The target was 40S ribosomal protein S13-2 from lamiids.

Target sequence: MCVKSVTGSKILRILKAHGLAPEIPEDLYHLIKKAVAIRKHLERNRKDKDSKFRLILVESRIHRLARYYKKTKKLPPVWKYESTTASTLVA

Starting binder sequence: MSIDEAERAFDKVIEKMLEVIKELDRMNKDGDKELDEIIIELFEFVIKQQDKMDDYLDELEEEEND

A model of the two together, with the target as the first chain:
């Protein structure tokens, strides 16, 4: 009964399979996952300048791609990438 | 300025800021810890400004849709 810690990703796949919640395009999802991983690494390694540089580049692409998808109506226009809550989108 | 022009300008600004910070980091070949902390804070500043620039673009889009 204690599988809730890993069910977030499965729940998204289940909803997607039923056509109820294709919420985030796959390429945007992967970029967000990468940014979340970099930010998690930086919590333990604040002085890692290469990771900070990489994070800036990844988040730049996230913002640009999200804006493109909002214009093409593949994301709701109110959708926003928030670094503080991004882990809930990919966990 | 159009939203597309603002977005391209912000991307250019971010790129230039990164170039400056990387040059400063390259000049710190001796690993001076005080300069290293300044460089780290500069990267953190860019991260925050990037988020603010995106918020500004969102505000422009709301005005355009009104």

All structures and binding outcomes described here were predicted from models of the interface, and none was measured.

The first step applied D25L/D55E to the binder, whose D25 and D55 formed salt bridges with target K49 and K80, respectively. Predicted binding was weaker. L25 still lay against K49 but could not pair with its charge, E55 found no steady partner, and binder D54 and D58 also lost their bridges to K80. Poorer charge pairing probably explained the decline, and the starting sequence remained the working design.

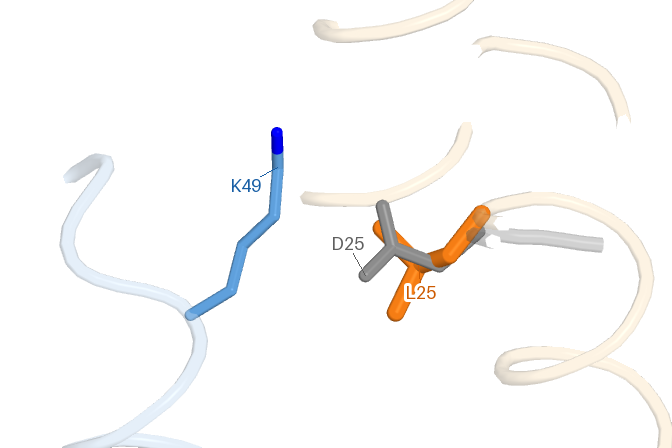
D25L is shown beside target K49, with the old side chain in gray, the new one in orange and the target residue in blue. Each close-up shows one of several predicted models, with close polar atoms joined by dashes; some don't hold up in repeat predictions, and the text doesn't count them.

K22W/E44Y replaced binder K22, which rested on target F53, and E44, which bridged to target R46 and K52. Computed binding went down sharply, and the pair was discarded. The variant could not be placed reliably, so its contacts were unknown, although removing an acid from a basic patch was a plausible cost.

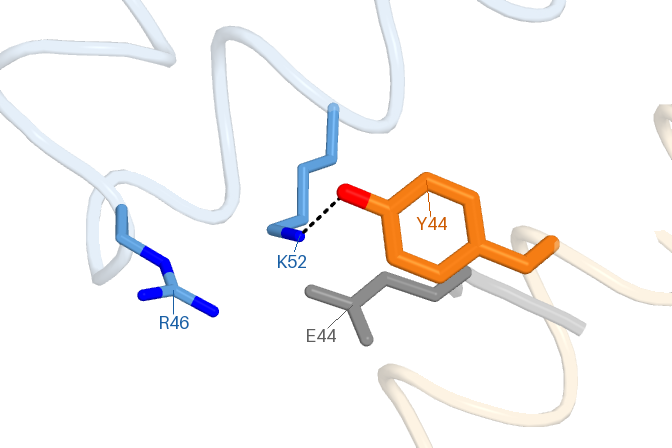
E44Y is shown with target R46 and K52.

In the binder's first helix, E7L/L18Y altered a glutamate paired with target R67 and a leucine nestled against target F53 and I56. The calculation strongly disfavored this variant. No dependable arrangement emerged; either the missing charge or a larger, more polar side chain on the hydrophobic patch might have been responsible.

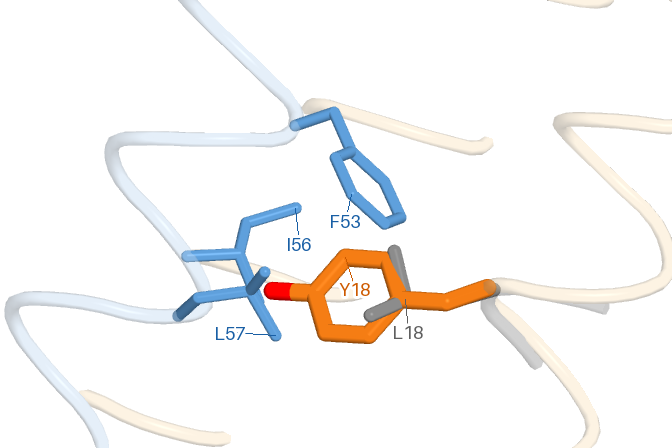
L18Y is laid onto the working design's pose, near target F53, I56 and L57.

L57P/E61Q changed the binder's second helix, where L57 touched target R67 and E61 formed a salt bridge with it. The variant ranked far worse than the working design. Its binding geometry was uncertain, but proline lacks the backbone hydrogen needed for helical bonding and may have distorted this segment, while glutamine removed a complementary charge.

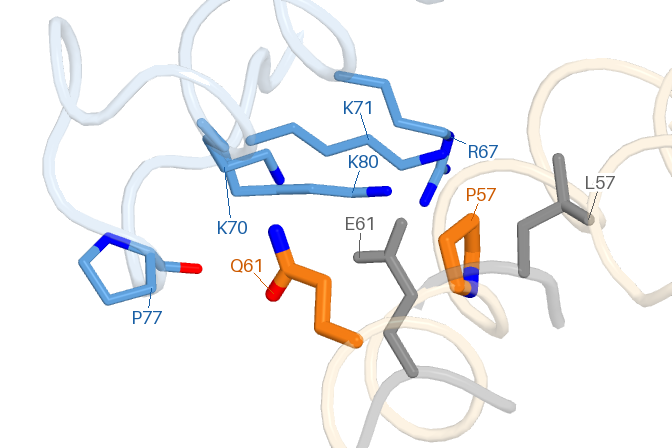
L57P/E61Q is superimposed on the working design's pose, with target R67, K70, K71, P77 and K80.

The next step, D11S/L18Y, changed the binder acid paired with target R64 and again replaced the leucine on target F53 and I56. Predicted binding was much weaker, and the model gave no trustworthy placement. This reinforced the suspicion that tyrosine fitted poorly at binder position 18, although it had been accompanied each time by the loss of an acid.

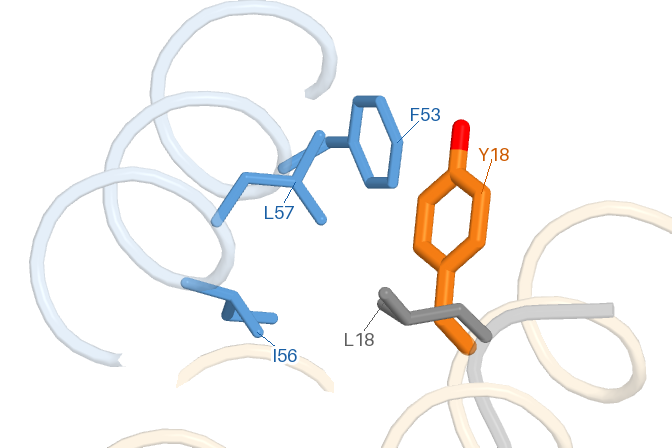
L18Y appears with target F53, I56 and L57.

I47G/D58L altered binder I47, which contacted target I56, and D58, which bridged to target R67, K70 and K80. Computed binding fell steeply. G47 only grazed I56, L58 only brushed the lysines, and binder D54 lost its bridge to K80. Glycine offers no side chain for packing and tends to loosen helices, which could have compounded the lost charge pairing.

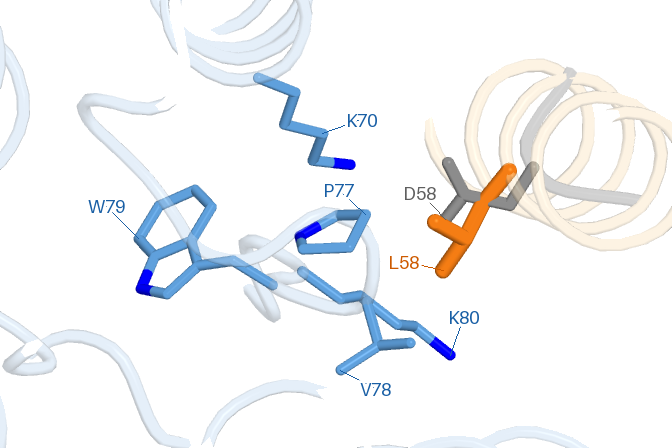
D58L is shown with target K70, P77, V78, W79 and K80, with the old binder laid onto the new pose.

F43L/L57P changed a binder phenylalanine lying among target K49, K52, F53 and I56, and the leucine beside target R67. The combination was computed to be unfavorable. L43 kept those neighbors except I56, whereas P57 left R67 and scarcely reached target K80. Proline may again have disturbed the helix, but this step could not separate the two changes.

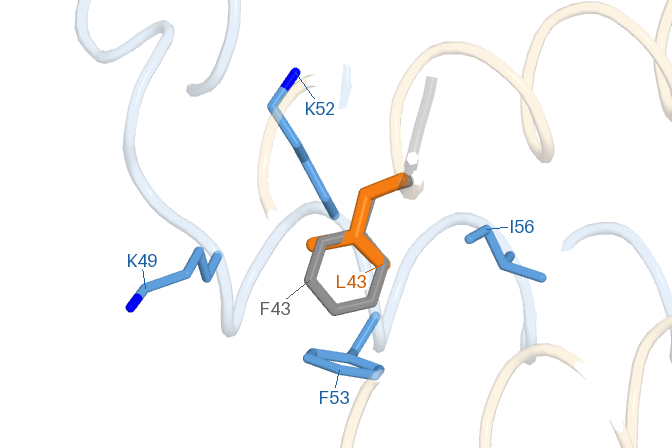
F43L is shown among target K49, K52, F53 and I56.

F43I/E44R replaced the same phenylalanine and reversed the charge of binder E44, the partner of target R46 and K52. It ranked far worse, leaving the working design as it was. Without a reliable complex, the cause could only be inferred: arginine might have repelled the basic patch, and the branched isoleucine might have fitted poorly.

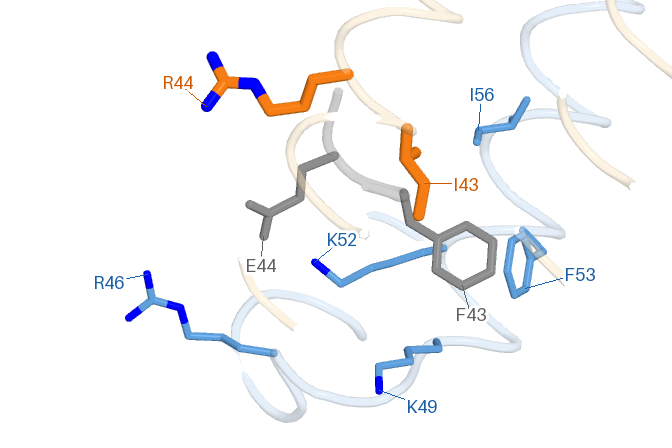
F43I/E44R is shown with target R46, K49, K52, F53 and I56.

E44K/V46A put lysine in place of that glutamate and shortened binder V46, which touched target I56. The calculation heavily disfavored it. The binder shifted, with K44 now against I56, A46 lacking a stable contact, and L18 separated from target F53 and I56. Charge reversal and reduced hydrophobic bulk probably made the original seating less suitable.

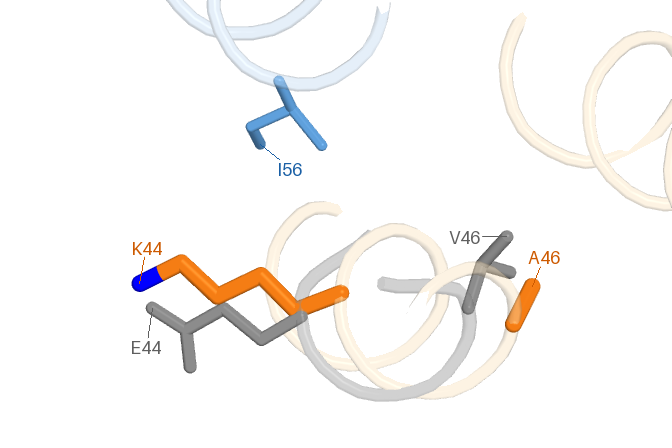
E44K/V46A is shown near target I56, with the old binder overlaid on the new pose.

E44R/D58N replaced binder acids facing the target's R46/K52 patch and its R67/K70/K80 patch. Predicted binding was far weaker. In a displaced pose, R44 leaned on target I56, N58 made only glancing contact with target K71, and binder L18 again left its hydrophobic partners. The acids, particularly E44, may have helped hold the second helix in register.

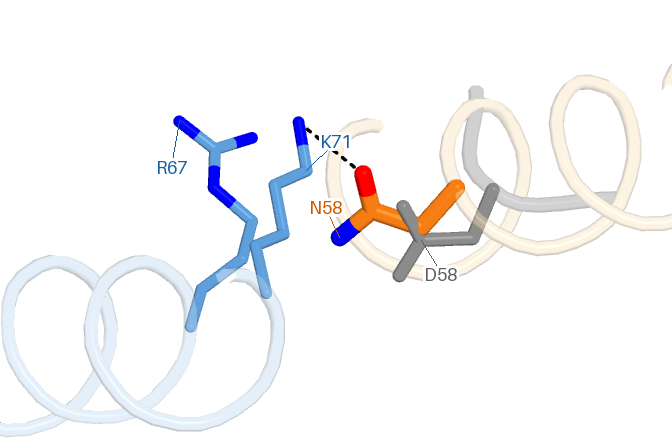
D58N is shown with target R67 and K71, with the old binder fitted to the new pose.

I40N/D55E changed binder I40, which lay among target K47, K49 and K52, and lengthened the aspartate paired with target K80. The variant ranked far worse. N40 formed a hydrogen bond to K52 and E55 this time kept the bridge to K80, but binder E37, F43 and E44 lost contacts with target K47, F53 and R46, respectively. A nonpolar residue at position 40 may have been better suited to lie along the hydrocarbon stems of the lysines, although a contribution from D55E could not be excluded.

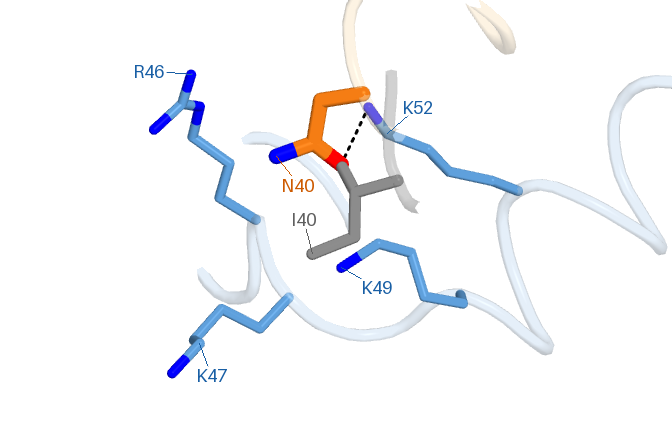
I40N is shown with target R46, K47, K49 and K52.

E44R/D51N again reversed the charge facing target R46 and K52, and changed binder D51, which hydrogen-bonded to target H63 but sat near the like-charged target E59. Computed binding went down. The binder slid again, R44 met target I56, and N51 hardly reached H63. Any relief of repulsion at position 51 was apparently too small to offset the losses.

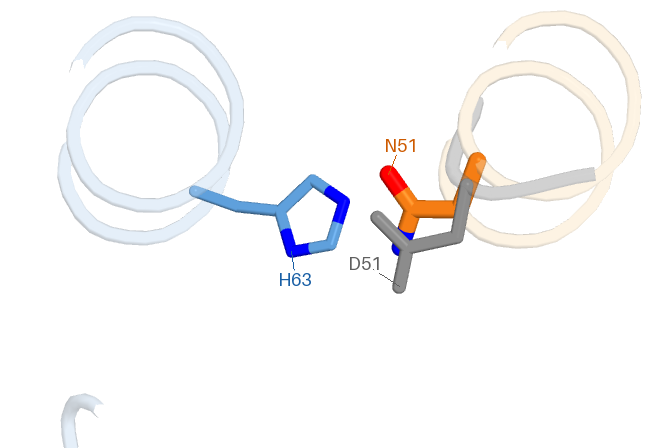
D51N is shown beside target H63, with the old binder laid onto the new pose.

I39W/D51Q altered binder I39, which lay against target K49, along with the aspartate bonded to target H63. This pair was computed to be highly unfavorable. The bulk of tryptophan may have been hard to accommodate, but no credible pose was available to explain the result.

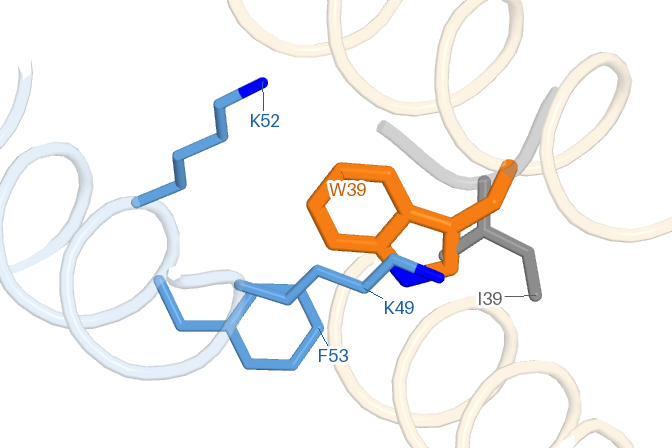
I39W is shown with target K49, K52 and F53.

E7R/E61Y replaced two binder glutamates, one on each helix, that both formed salt bridges with target R67. Predicted binding was weaker. R7 brought a positive charge close to R67, and Y61 had no lasting contact with the target. The binder also moved, separating its D4 from target K71 and its L18 from target F53 and I56. Exchanging attraction for repulsion around R67 was a likely cause.

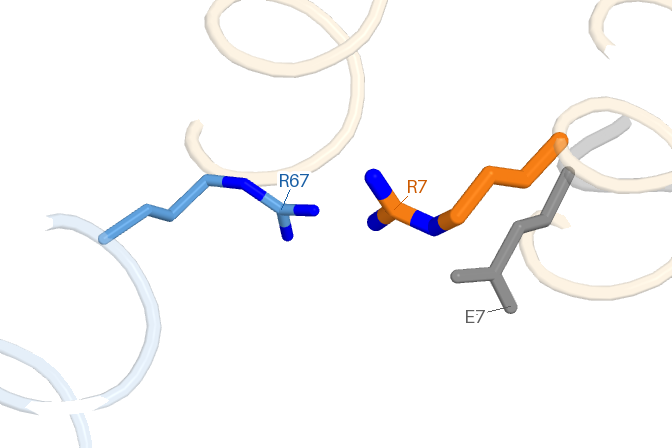
E7R is shown beside target R67, with the old binder overlaid on the new pose.

D36K/Q50W changed binder D36, which bridged to target K49, and Q50, which hydrogen-bonded to the backbone of target I56 while resting on target S60 and H63. The calculation strongly disfavored the pair, and the starting sequence was still the working design. The binder adopted a different pose altogether, in which K36 paired with target D50 and W50 only skimmed target R64. Lysine may have been repelled by K49, and tryptophan was probably too large to reproduce the fit of glutamine.

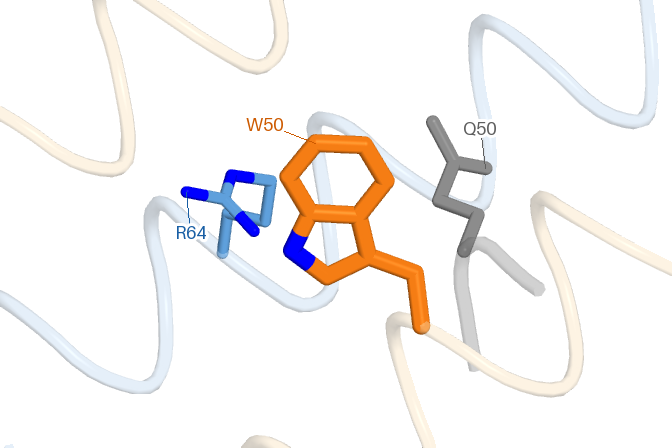
Q50W is shown near target R64, with the old binder laid onto the new pose.

K22R/D58Y altered the binder lysine resting on target F53 and the aspartate that bridged to target R67, K70 and K80. Predicted binding was stronger, and this variant became the working design. R22 stayed on F53, while Y58 lay against target V78 and K80 and hydrogen-bonded to the backbone of V78. Binder I47 also gained contacts with target K52 and L55, although some others were lost, including the bond from binder D51 to target H63. Unlike the leucine and asparagine tried earlier, tyrosine could offer this target loop both a broad ring and a far-reaching hydroxyl, which may have outweighed the missing salt bridges. Its contribution was not separated from that of K22R.

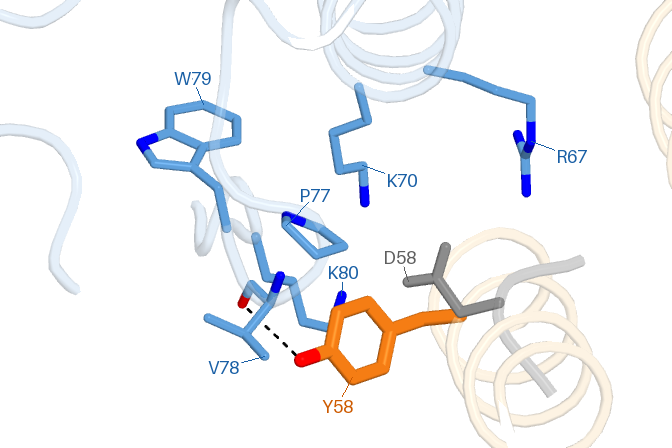
D58Y is shown with target R67, K70, P77, V78, W79 and K80.

On this background, E44D/L57F shortened the binder glutamate paired with target K52 and enlarged the leucine beside target R67. The variant ranked worse and was set aside. D44 kept the bridge to K52 and F57 remained against R67, while binder E61 lost a bridge to target K70 and binder D54 gained a backbone hydrogen bond with R67. These small differences did not clearly explain the decline.

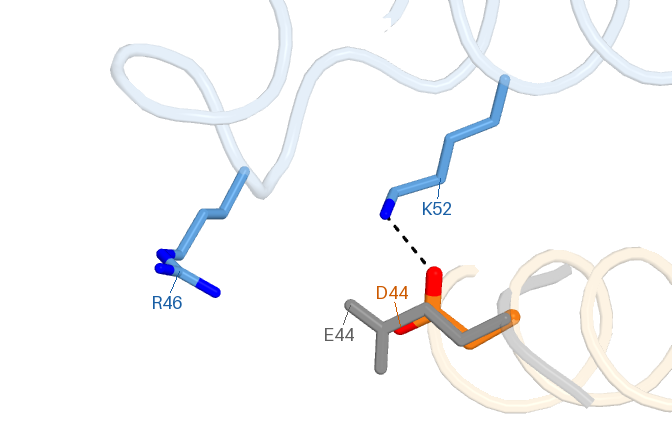
E44D is shown with target R46 and K52.

I3S/F43L changed binder I3, which only grazed target R67, and F43, which in the working design lay against target K49, K52 and F53. Computed binding went up, and both changes were carried forward. S3 remained at the margin of the interface, and L43 kept the same neighbors. Binder D4 gained a bridge to R67, and binder L18 and I21 settled against target L57 and F53, respectively, although binder L57 left R67. The smaller leucine may have let the first helix sit closer, but the serine could also have contributed. The result suggested that proline had been the main liability in F43L/L57P.

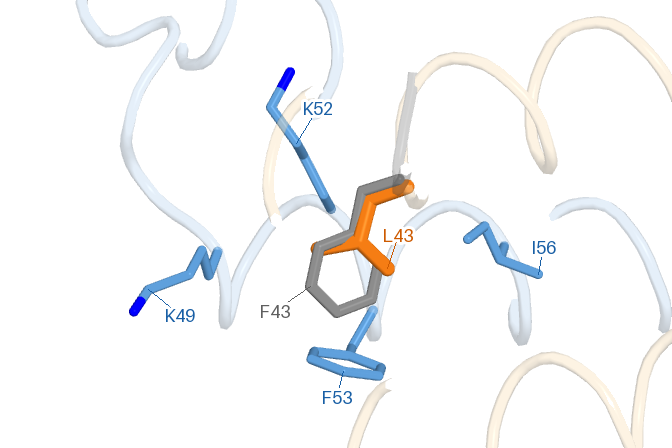
F43L appears with target K49, K52, F53 and I56.

D4Q/E7Q put amides in place of binder D4, which bridged to target R67 and K71, and E7, which also paired with R67. The combination was computed to be highly unfavorable and was not kept. Q4 made only faint contact with K71, and Q7 with target R64 and R67. Farther away, binder Y58 lost its hydrogen bond to target V78 and binder D54 its bridge to target K80. Negative charge, rather than polarity alone, appeared to secure this end of the binder.

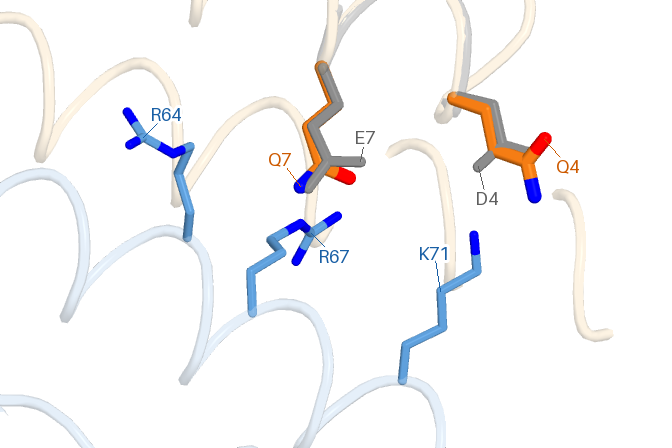
D4Q/E7Q is shown with target R64, R67 and K71, with the old binder fitted to the new pose.

The best design overall therefore carried I3S/K22R/F43L/D58Y. It ranked far better than the starting sequence, and its interface was predicted with confidence.

Final binder sequence: MSSDEAERAFDKVIEKMLEVIRELDRMNKDGDKELDEIIIELLEFVIKQQDKMDDYLYELEEEEND

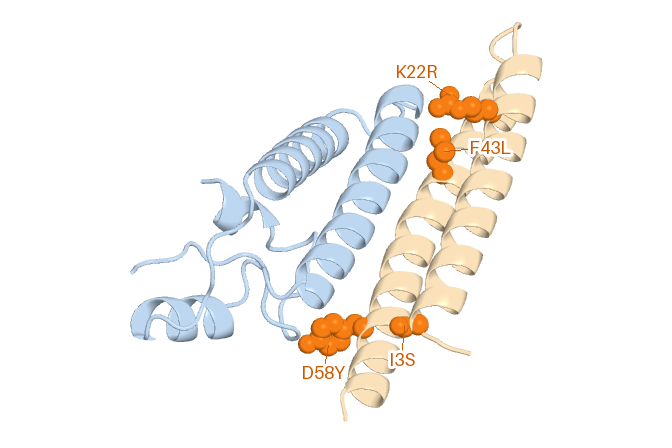
The whole final complex is shown with the target in pale blue, the binder in pale orange and the side chains that differ from the start as orange spheres.

Taken together, the predictions favored a helical binder with a compact nonpolar center flanked by acids. Binder L18, I21, L43, V46 and I47 covered the target surface around F53 and I56, with R22 also resting on F53, while binder I39 and I40 lay along nearby target lysines. Medium-sized aliphatic side chains suited this center. Binder Q50 and Y58 each combined packing with a hydrogen bond to the target backbone, at I56 and V78, respectively. Around them, binder D25, D36, E37 and E44 matched target R46, K49 and K52; binder D4, E7, D11 and E61 matched target R64, R67, K70 and K71; and binder D54 and D55 paired with target K80.

The calculation disfavored variants with a positive charge at binder position 7, 36 or 44, a bulky aromatic at 18, 22, 39 or 50, a small or polar residue at 40, 46 or 47, or proline within the second helix. Removing an interface acid was favored only in the step that gave position 58 a tyrosine with new contacts of its own. Because the changes were made in pairs, these preferences for individual positions remained inferences from the combined results.